# Fitting a nanobody to GspC, mutation by mutation

An arginine, long and positively charged, stood out at the binding site on GspC, a type II secretion protein of Escherichia coli. It shared a helix with greasy methionine and isoleucine side chains, and a second helix, strands and a loop completed the surface facing the nanobody.

Target sequence: MRQALAKDPQKIFNYIQLTPVRKEGIVGYAVKPGADRSLFDVSGFREGDIAIALNQQDFTDPRAMIALMRQLPSMDSIQLTVLRKGARHDISIALR

Starting nanobody: EVQLVESGGGLVQAGGSLRLSCVASGISSSIDMVAWYRQPPGNERDWVATIVEDATDYADSVKGRFTVSRDNAKNTLYLQMNSLEPEDTATYYCWDMNRAIWGQGTLVTVSS

Predicted starting complex, target first:
């Protein structure tokens, strides 16, 4: 996984899919498993989770997604904050 | 079901310009996160540019020469390519990031 993401960071979407949730602009990303569920299943996500922060930065700024794609090759983990039934949960996705 | 179709490729002389289009069909929702990639002959697919909403990012090799834009009314992404060089020769693909869907590609050939 790590070598594949270092070479080709878009492969993260084979494991975790993020679908924009919109009202007036993006308010978060609905989290779904990719074709390879392994990472989703072990990371503590549940259906209906909406990612609202990445590495403690607000995900409503589309530049956060761009920064993630740039940083993925060197990251050891991804820290997400999700809304789940109105409450915040912190999820760590291990890339190593 | 969403399908992406690239167009606008062709033969152009060095220093010239082309505008590529990526049209999404079967859409009930907008194309939110899209990237352009290119595959030079005999090489691996390389990232070119990304657009997320109104934020853009470019590979260093194309920064200042290529511009990505979106027309939401037409569900169309554009890649404006200026000051083309022979090393820009490649098949260009658009990629829908959140749906993980590739287009079929459009060939760009830049002659010296």
């Amino acid at each position: 996984m790590r070598q594949a993401l270092a070479k080709d960071p878009q492969k993260i979407f084979n494991y975790i899919q993020l679908t924009p949730v919109r009202k007036e602009g993006i308010v978060g990303y609905a989290v779904k498993p990719g074709a390879d569920r392994s990472l989703f299943d072990v990371s503590g996500f549940r259906e209906g989770d909406i990612a609202i922060a990445l590495n403690q930065q607000d995900f409503t700024d589309p530049r956060a997604m761009i920064a993630l794609m740039r940083q993925l090759p060197s990251m050891d983990s991804i820290q997400l904050t999700v809304l789940r039934k109105g409450a915040r949960h912190d999820i760590s996705i291990a890339l190593r | 079901e969403v399908q992406l179709v690239e167009s606008g490729g062709g033969l152009v002389q060095a220093g010239g310009s082309l505008r590529l289009s990526c049209v999404a069909s079967g859409i009930s929702s907008s194309i939110d996160m899209v990237a352009w990639y290119r595959q030079p002959p005999g090489n691996e697919r390389d990232w070119v540019a990304t657009i997320v909403e109104d934020a853009t990012d470019y590979a260093d090799s194309v920064k200042g020469r290529f511009t990505v834009s979106r027309d939401n009314a037409k569900n169309t992404l554009y890649l404006q390519m200026n000051s083309l060089e022979p090393e820009d020769t490649a098949t260009y693909y658009c990629w829908d990031m959140n749906r993980a869907i590739w287009g079929q590609g459009t060939l760009v050939t830049v002659s010296s």

Every structure and binding outcome here was computed, not measured. Each design mutated the parent sequence, meaning the best so far, and was compared with it. Mutations always belong to the nanobody, and numbering is sequential along each chain rather than by an antibody scheme.

## V52P and A55S

In CDR2, Val52 lay against target Pro62, Met65 and Ile66, while Ala55 touched target Pro62 and Arg63. After V52P and A55S, the binder was predicted to bind far more loosely. No reliable complex emerged. Proline may have distorted the loop, or serine may have suited the nonpolar contact poorly.

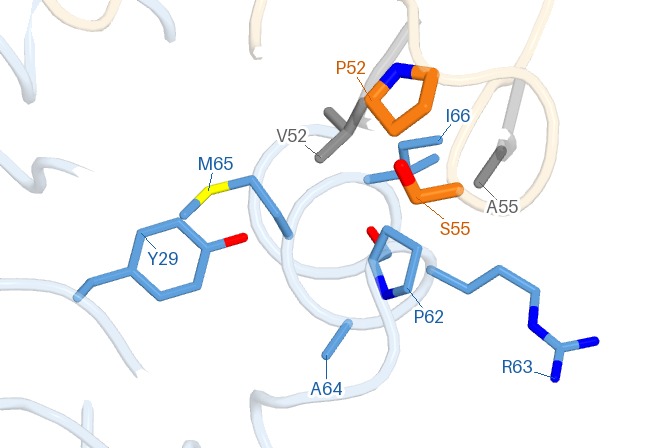
V52P and A55S overlaid on the parent's pose near target Pro62, Arg63, Met65 and Ile66, with old side chains gray, new ones orange and target residues blue. In every panel, a dashed line is a polar contact in that particular model; the text counts only contacts that most of the models share.

## M33Q and A55P

Met33 in CDR1 rested on target Met65, and Ala55 on target Pro62 and Arg63. The predicted effect of M33Q with A55P was strongly unfavorable for binding. The binder's placement became uncertain, so neither the lost methionine contact nor the stiffened CDR2 backbone could be singled out.

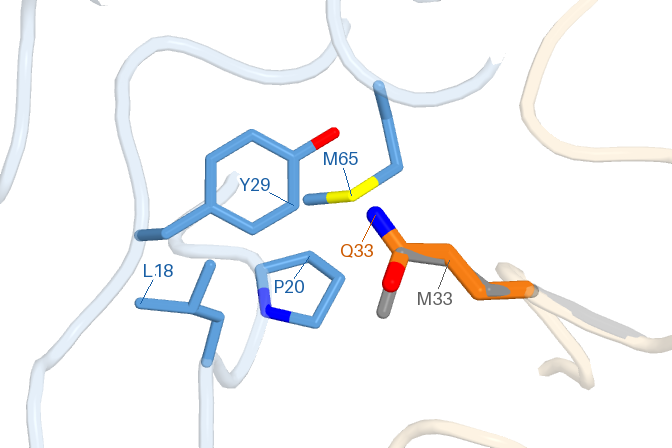
M33Q overlaid on the parent's pose near target Leu18, Pro20, Tyr29 and Met65.

## M33H

This design changed only Met33, the partner of target Met65. Toward the target, M33H was computed to be highly favorable, and it entered the parent sequence.

His33 lay against target Pro20 and Tyr29 and hydrogen-bonded to the tyrosine. Binder Thr50 and Trp95 also reached target Met69, although Asp32 and Glu53 lost contact with target Pro20 and Pro62, respectively. Histidine probably suited this spot because its flat ring offers both a packing surface and hydrogen-bonding nitrogens.

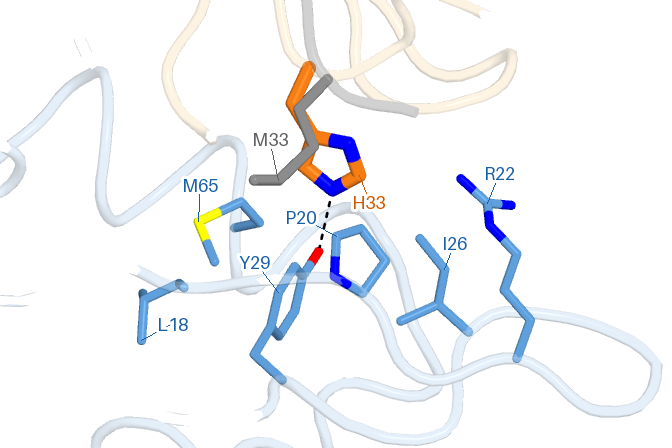
M33H with target Leu18, Pro20, Tyr29 and Met65.

## A100E

Ala100 in CDR3 touched target Phe13 and Asn14. Taken alone, A100E was expected to bind much less tightly than the parent sequence.

Glu100 kept only the phenylalanine contact, and binder Thr50 and Met97 left target Met69. A salt bridge between binder Glu44 and target Lys7 did not compensate. A larger, charged side chain beside the aromatic ring may have unsettled the nearby packing.

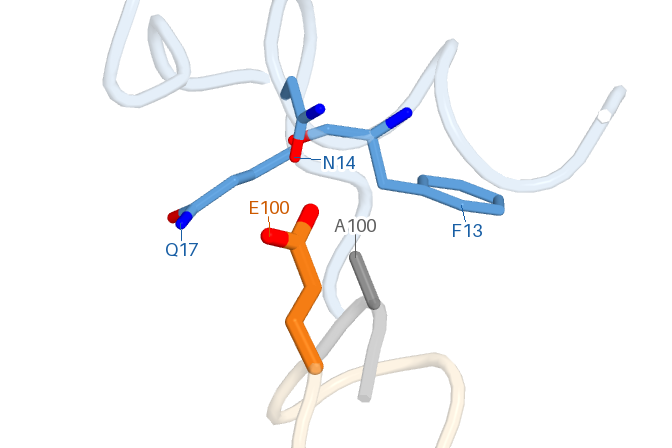
A100E with target Phe13, Asn14 and Gln17.

## N98T

Asn98 in CDR3 hydrogen-bonded to the backbone of target Leu18 and touched target Pro20. After N98T, predicted binding stayed about as before, and the parent was retained.

Thr98 kept the proline contact but lost the hydrogen bond. Elsewhere, some packing on target Met69 disappeared, while binder Thr56 gained a backbone hydrogen bond to target Arg63. Gains and losses may have cancelled.

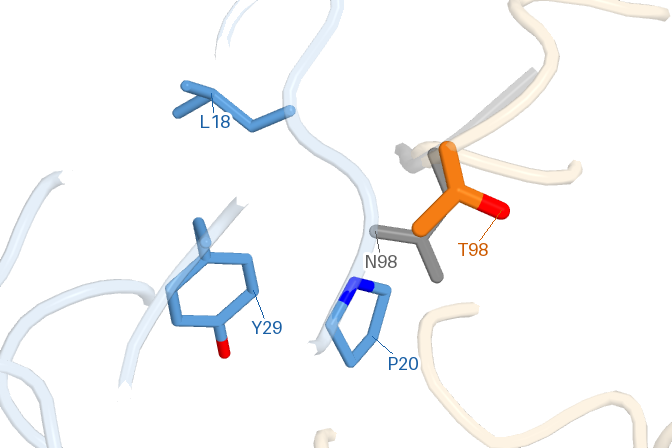
N98T with target Leu18, Pro20 and Tyr29.

## A55P and Y58R

In CDR2, Ala55 touched target Pro62, and Tyr58 only grazed target Arg70. The modelled effect of A55P with Y58R was very unfavorable for binding. No dependable pose was found. Proline could have strained the loop, and the new arginine could have been repelled by the target's.

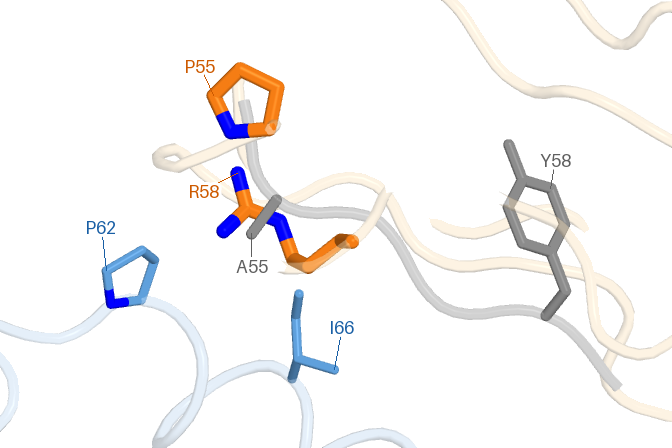
A55P and Y58R overlaid on the parent's pose near target Pro62 and Ile66.

## E53F and T56W

Glu53 in CDR2 formed a salt bridge with target Arg22 and touched target Ile26, while Thr56 brushed target Ile66. For the target interaction, E53F with T56W was predicted to be a major setback.

Phe53 lay against target Pro20, Arg22 and Ile26, but Trp56 still scarcely reached the target. Both Glu53's salt bridge and binder Asp32's bridge to the same arginine were gone. Stripping that charge of its partners, for little return from the tryptophan, plausibly explained the drop.

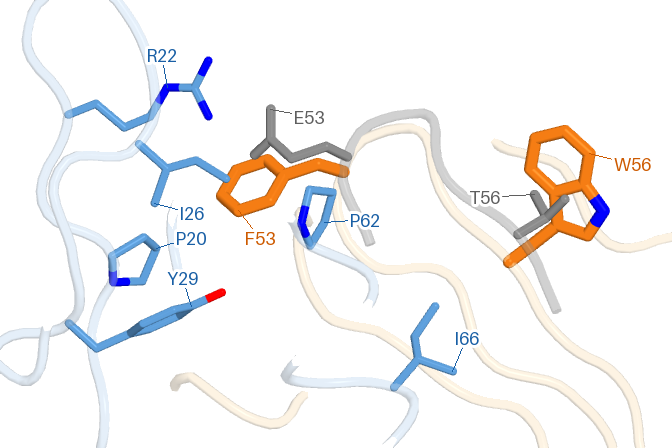
E53F and T56W with target Pro20, Arg22, Ile26 and Ile66.

## A35D and D57P

Ala35 in CDR1 lay just within reach of target Met69. Asp57 in CDR2 touched target Ile66 and formed a salt bridge with target Arg70. The A35D and D57P variant was expected to bind far less tightly than its parent, and it had no trustworthy pose. Placing a charge near methionine and removing a salt bridge were both plausible causes.

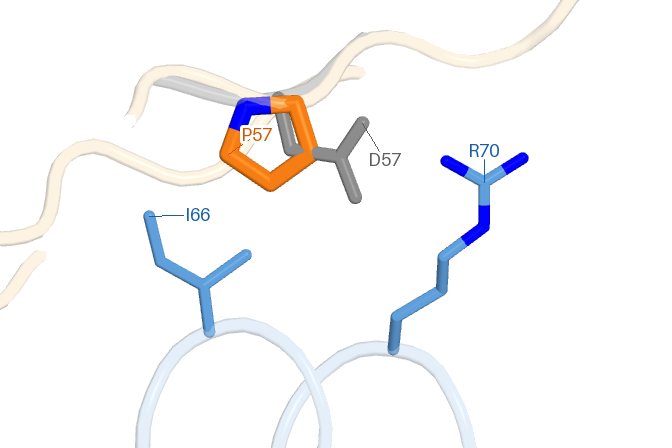
D57P overlaid on the parent's pose near target Ile66 and Arg70.

## D32L and T50N

Asp32 in CDR1 paired with target Arg22, and Thr50 in CDR2 rested on target Met69. After D32L and T50N, the binder was modelled as binding much more loosely. Its position could not be settled. Leucine cannot form a salt bridge and asparagine lacks threonine's methyl group, so either may have contributed.

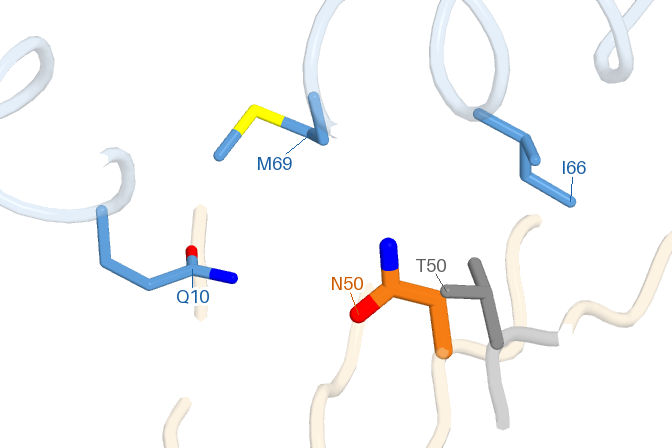
T50N with target Gln10, Ile66 and Met69.

## Y58S and M97I

Tyr58 made only glancing contact with target Arg70, whereas Met97 in CDR3 nestled against target Phe13, Met65 and Met69. The predicted effect of Y58S with M97I was favorable for binding, and both were carried forward.

Ser58 made a backbone hydrogen bond to target Arg70, and Ile97 retained target Phe13 and Met69. In the framework, Asp60 gained a salt bridge to that arginine and Tyr37 reached target Met69. The smaller serine may have made room around the arginine, or the less flexible isoleucine may have fitted the greasy patch better.

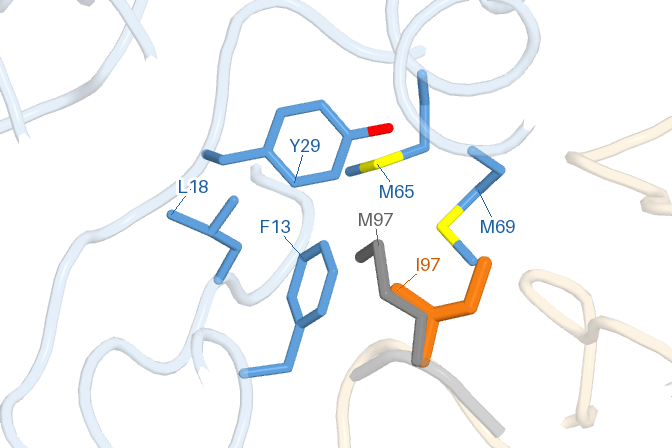
M97I with target Phe13, Met65 and Met69.

## T50K and T56F

Thr50 now sat against target Ile66 and Met69, and Thr56 made a backbone hydrogen bond to target Arg63. Toward this target, T50K with T56F was computed to be highly unfavorable. No convincing arrangement was obtained. Lysine may have pushed a charge into nonpolar surroundings, though the bulky phenylalanine could also have been responsible.

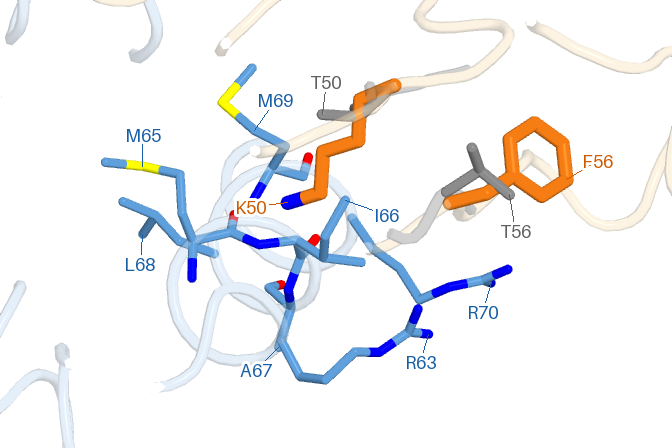
T50K and T56F overlaid on the parent's pose near target Arg63, Ile66, Met69 and Arg70.

## E53Q and A55V

Glu53 paired with target Arg22 and touched target Ile26 and Pro62, while Ala55 met target Pro62 and Ile66. The E53Q and A55V variant was expected to bind more tightly and became the parent sequence.

Gln53 kept only the isoleucine contact, so its predecessor's salt bridge was dispensable here; binder Asp32 still paired with target Arg22. Val55 had the same partners as alanine and perhaps covered them more fully, but neither mutation was tested alone.

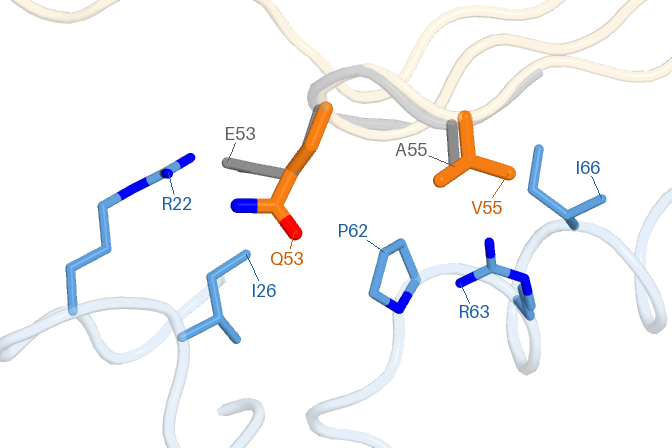
E53Q and A55V with target Arg22, Ile26, Pro62 and Ile66.

## S30K and S58N

Ser30 in CDR1 skimmed target Arg22, and Ser58 made its backbone hydrogen bond to target Arg70. After S30K and S58N, predicted binding was essentially unchanged, so neither was kept.

Asn58 preserved the bond, as a backbone interaction allows. Lys30 brought a positive charge near target Arg22 without evident cost, perhaps because it lay at the interface's edge.

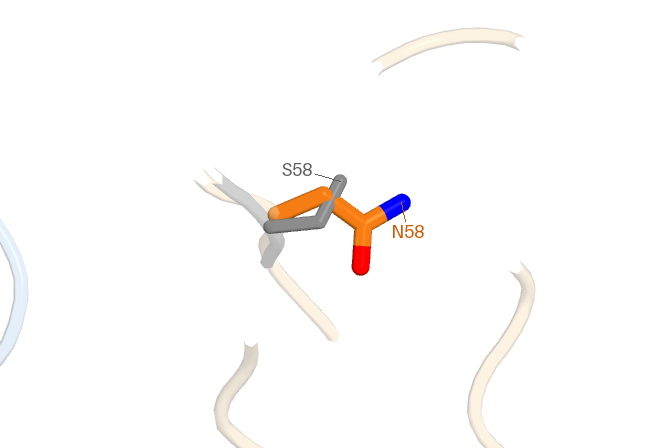
S58N, with no target residue near enough to be drawn.

## Q53E and V55Y

Gln53 touched target Ile26, and Val55 covered target Pro62 and Ile66. The modelled effect of Q53E with V55Y was unfavorable for binding.

Glu53 recovered its salt bridge to target Arg22 and its contact with target Pro62, and Tyr55 added target Arg63. These extra contacts did not explain the decline. The ring may have been too large, or the restored charge costly to shield from water.

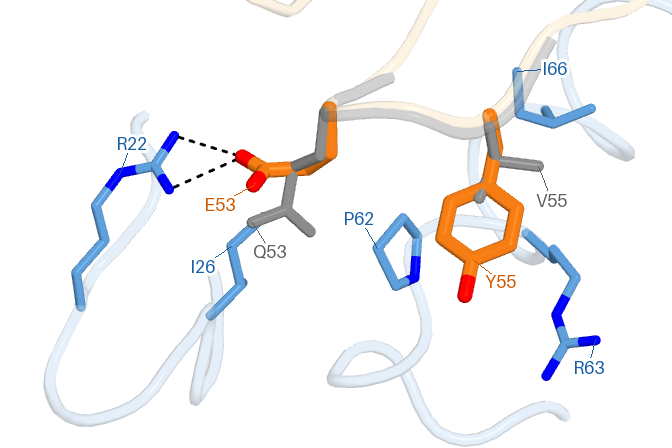
Q53E and V55Y with target Arg22, Ile26, Pro62, Arg63 and Ile66.

## D32W and T56L

Asp32 held its salt bridge to target Arg22, while Thr56 hardly touched target Ile66. For the target interaction, D32W with T56L was predicted to be strongly detrimental.

Trp32 settled on target Pro20 and Tyr29, and Leu56 found no stable partner. The binder shifted, with His33 leaving target Tyr29 for target Gln10, Phe13 and Met65. The tryptophan may have displaced the histidine while also sacrificing the salt bridge.

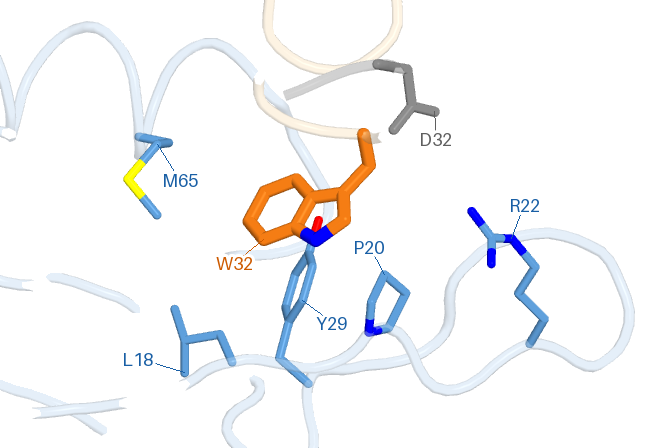
D32W with target Pro20, Arg22 and Tyr29.

## I51M and N98I

Ile51 in CDR2 grazed target Ile66, and Asn98 touched target Pro20 while bonding to the backbone of target Leu18. The I51M and N98I variant was expected to bind less tightly than its parent.

Met51 remained marginal, Ile98 traded the hydrogen bond for packing on target Leu18, and binder Ile97 lost a contact with target Met65. Since N98T had shed the same bond without a predicted penalty, isoleucine's bulk or the change at 51 may have mattered more.

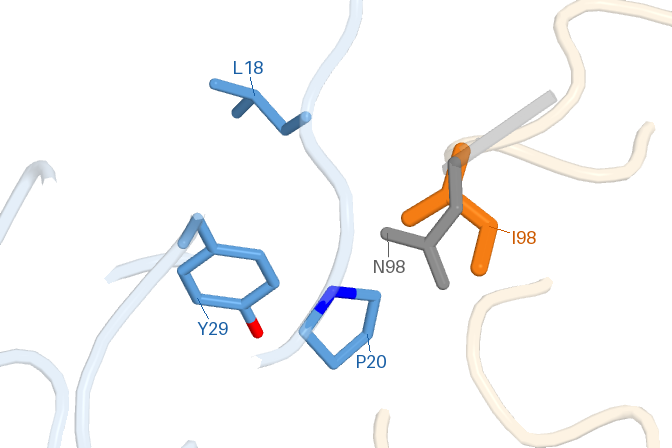
N98I with target Leu18, Pro20 and Tyr29.

## T56L and A100Y

Thr56 lay at the fringe of target Ile66, and Ala100 sat against target Phe13 and Asn14. After T56L and A100Y, the binder was predicted to bind far more loosely.

Leu56 again made no lasting contact. Tyr100 added target Lys11, but binder Tyr37, Asp60 and Ile97 lost their contacts with target Met69, Arg70 and Met65, respectively. The large ring may have nudged the binder away, although T56L could share the blame.

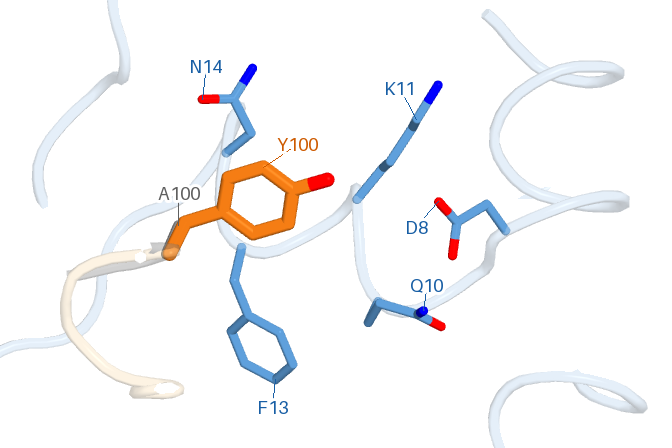
A100Y with target Lys11, Phe13 and Asn14.

## The resulting nanobody

The best design came from the E53Q and A55V step and also carried M33H, Y58S and M97I. It was predicted to bind far better than the starting nanobody, with a confidently modelled interface.

Final sequence: EVQLVESGGGLVQAGGSLRLSCVASGISSSIDHVAWYRQPPGNERDWVATIVQDVTDSADSVKGRFTVSRDNAKNTLYLQMNSLEPEDTATYYCWDINRAIWGQGTLVTVSS

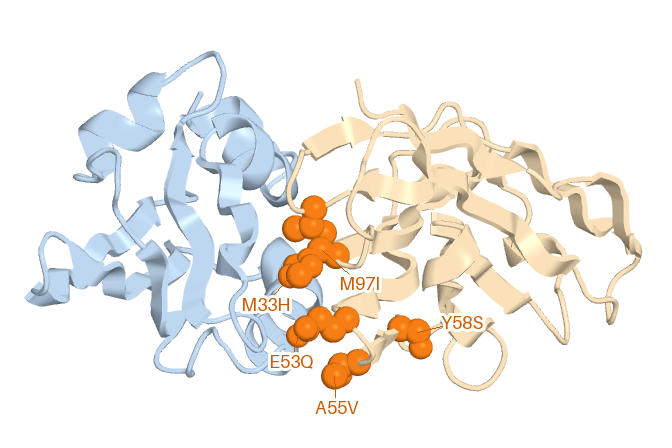
The final complex, with the target pale blue, the binder pale orange and side chains that differ from the start as orange spheres.

## What GspC wanted from a binder

The predictions favored close nonpolar packing on target Phe13, Pro62, Met65, Ile66 and Met69. The binder supplied it through compact Thr50, Val52, Val55 and Ile97, supported by aromatic Tyr37 and Trp95. Histidine at binder position 33, packing on and hydrogen-bonding to target Tyr29, was the one gain traceable to a single mutation.

The preferred designs also gave the flanking arginines acidic partners: binder Asp32 for target Arg22, and binder Asp57 and Asp60 for target Arg70. On the binder, neutral glutamine served at 53, serine or asparagine at 58, asparagine or threonine at 98, and small alanine at 100.

The predictions argued against glutamate at binder position 100. Less certainly, because these mutations came in pairs, they disfavored proline in CDR2, new charges at 35 or 50, loss of Asp32, and bulky side chains at 55, 56 or 100. Added contacts repeatedly failed to improve predicted binding when established ones were lost along the way.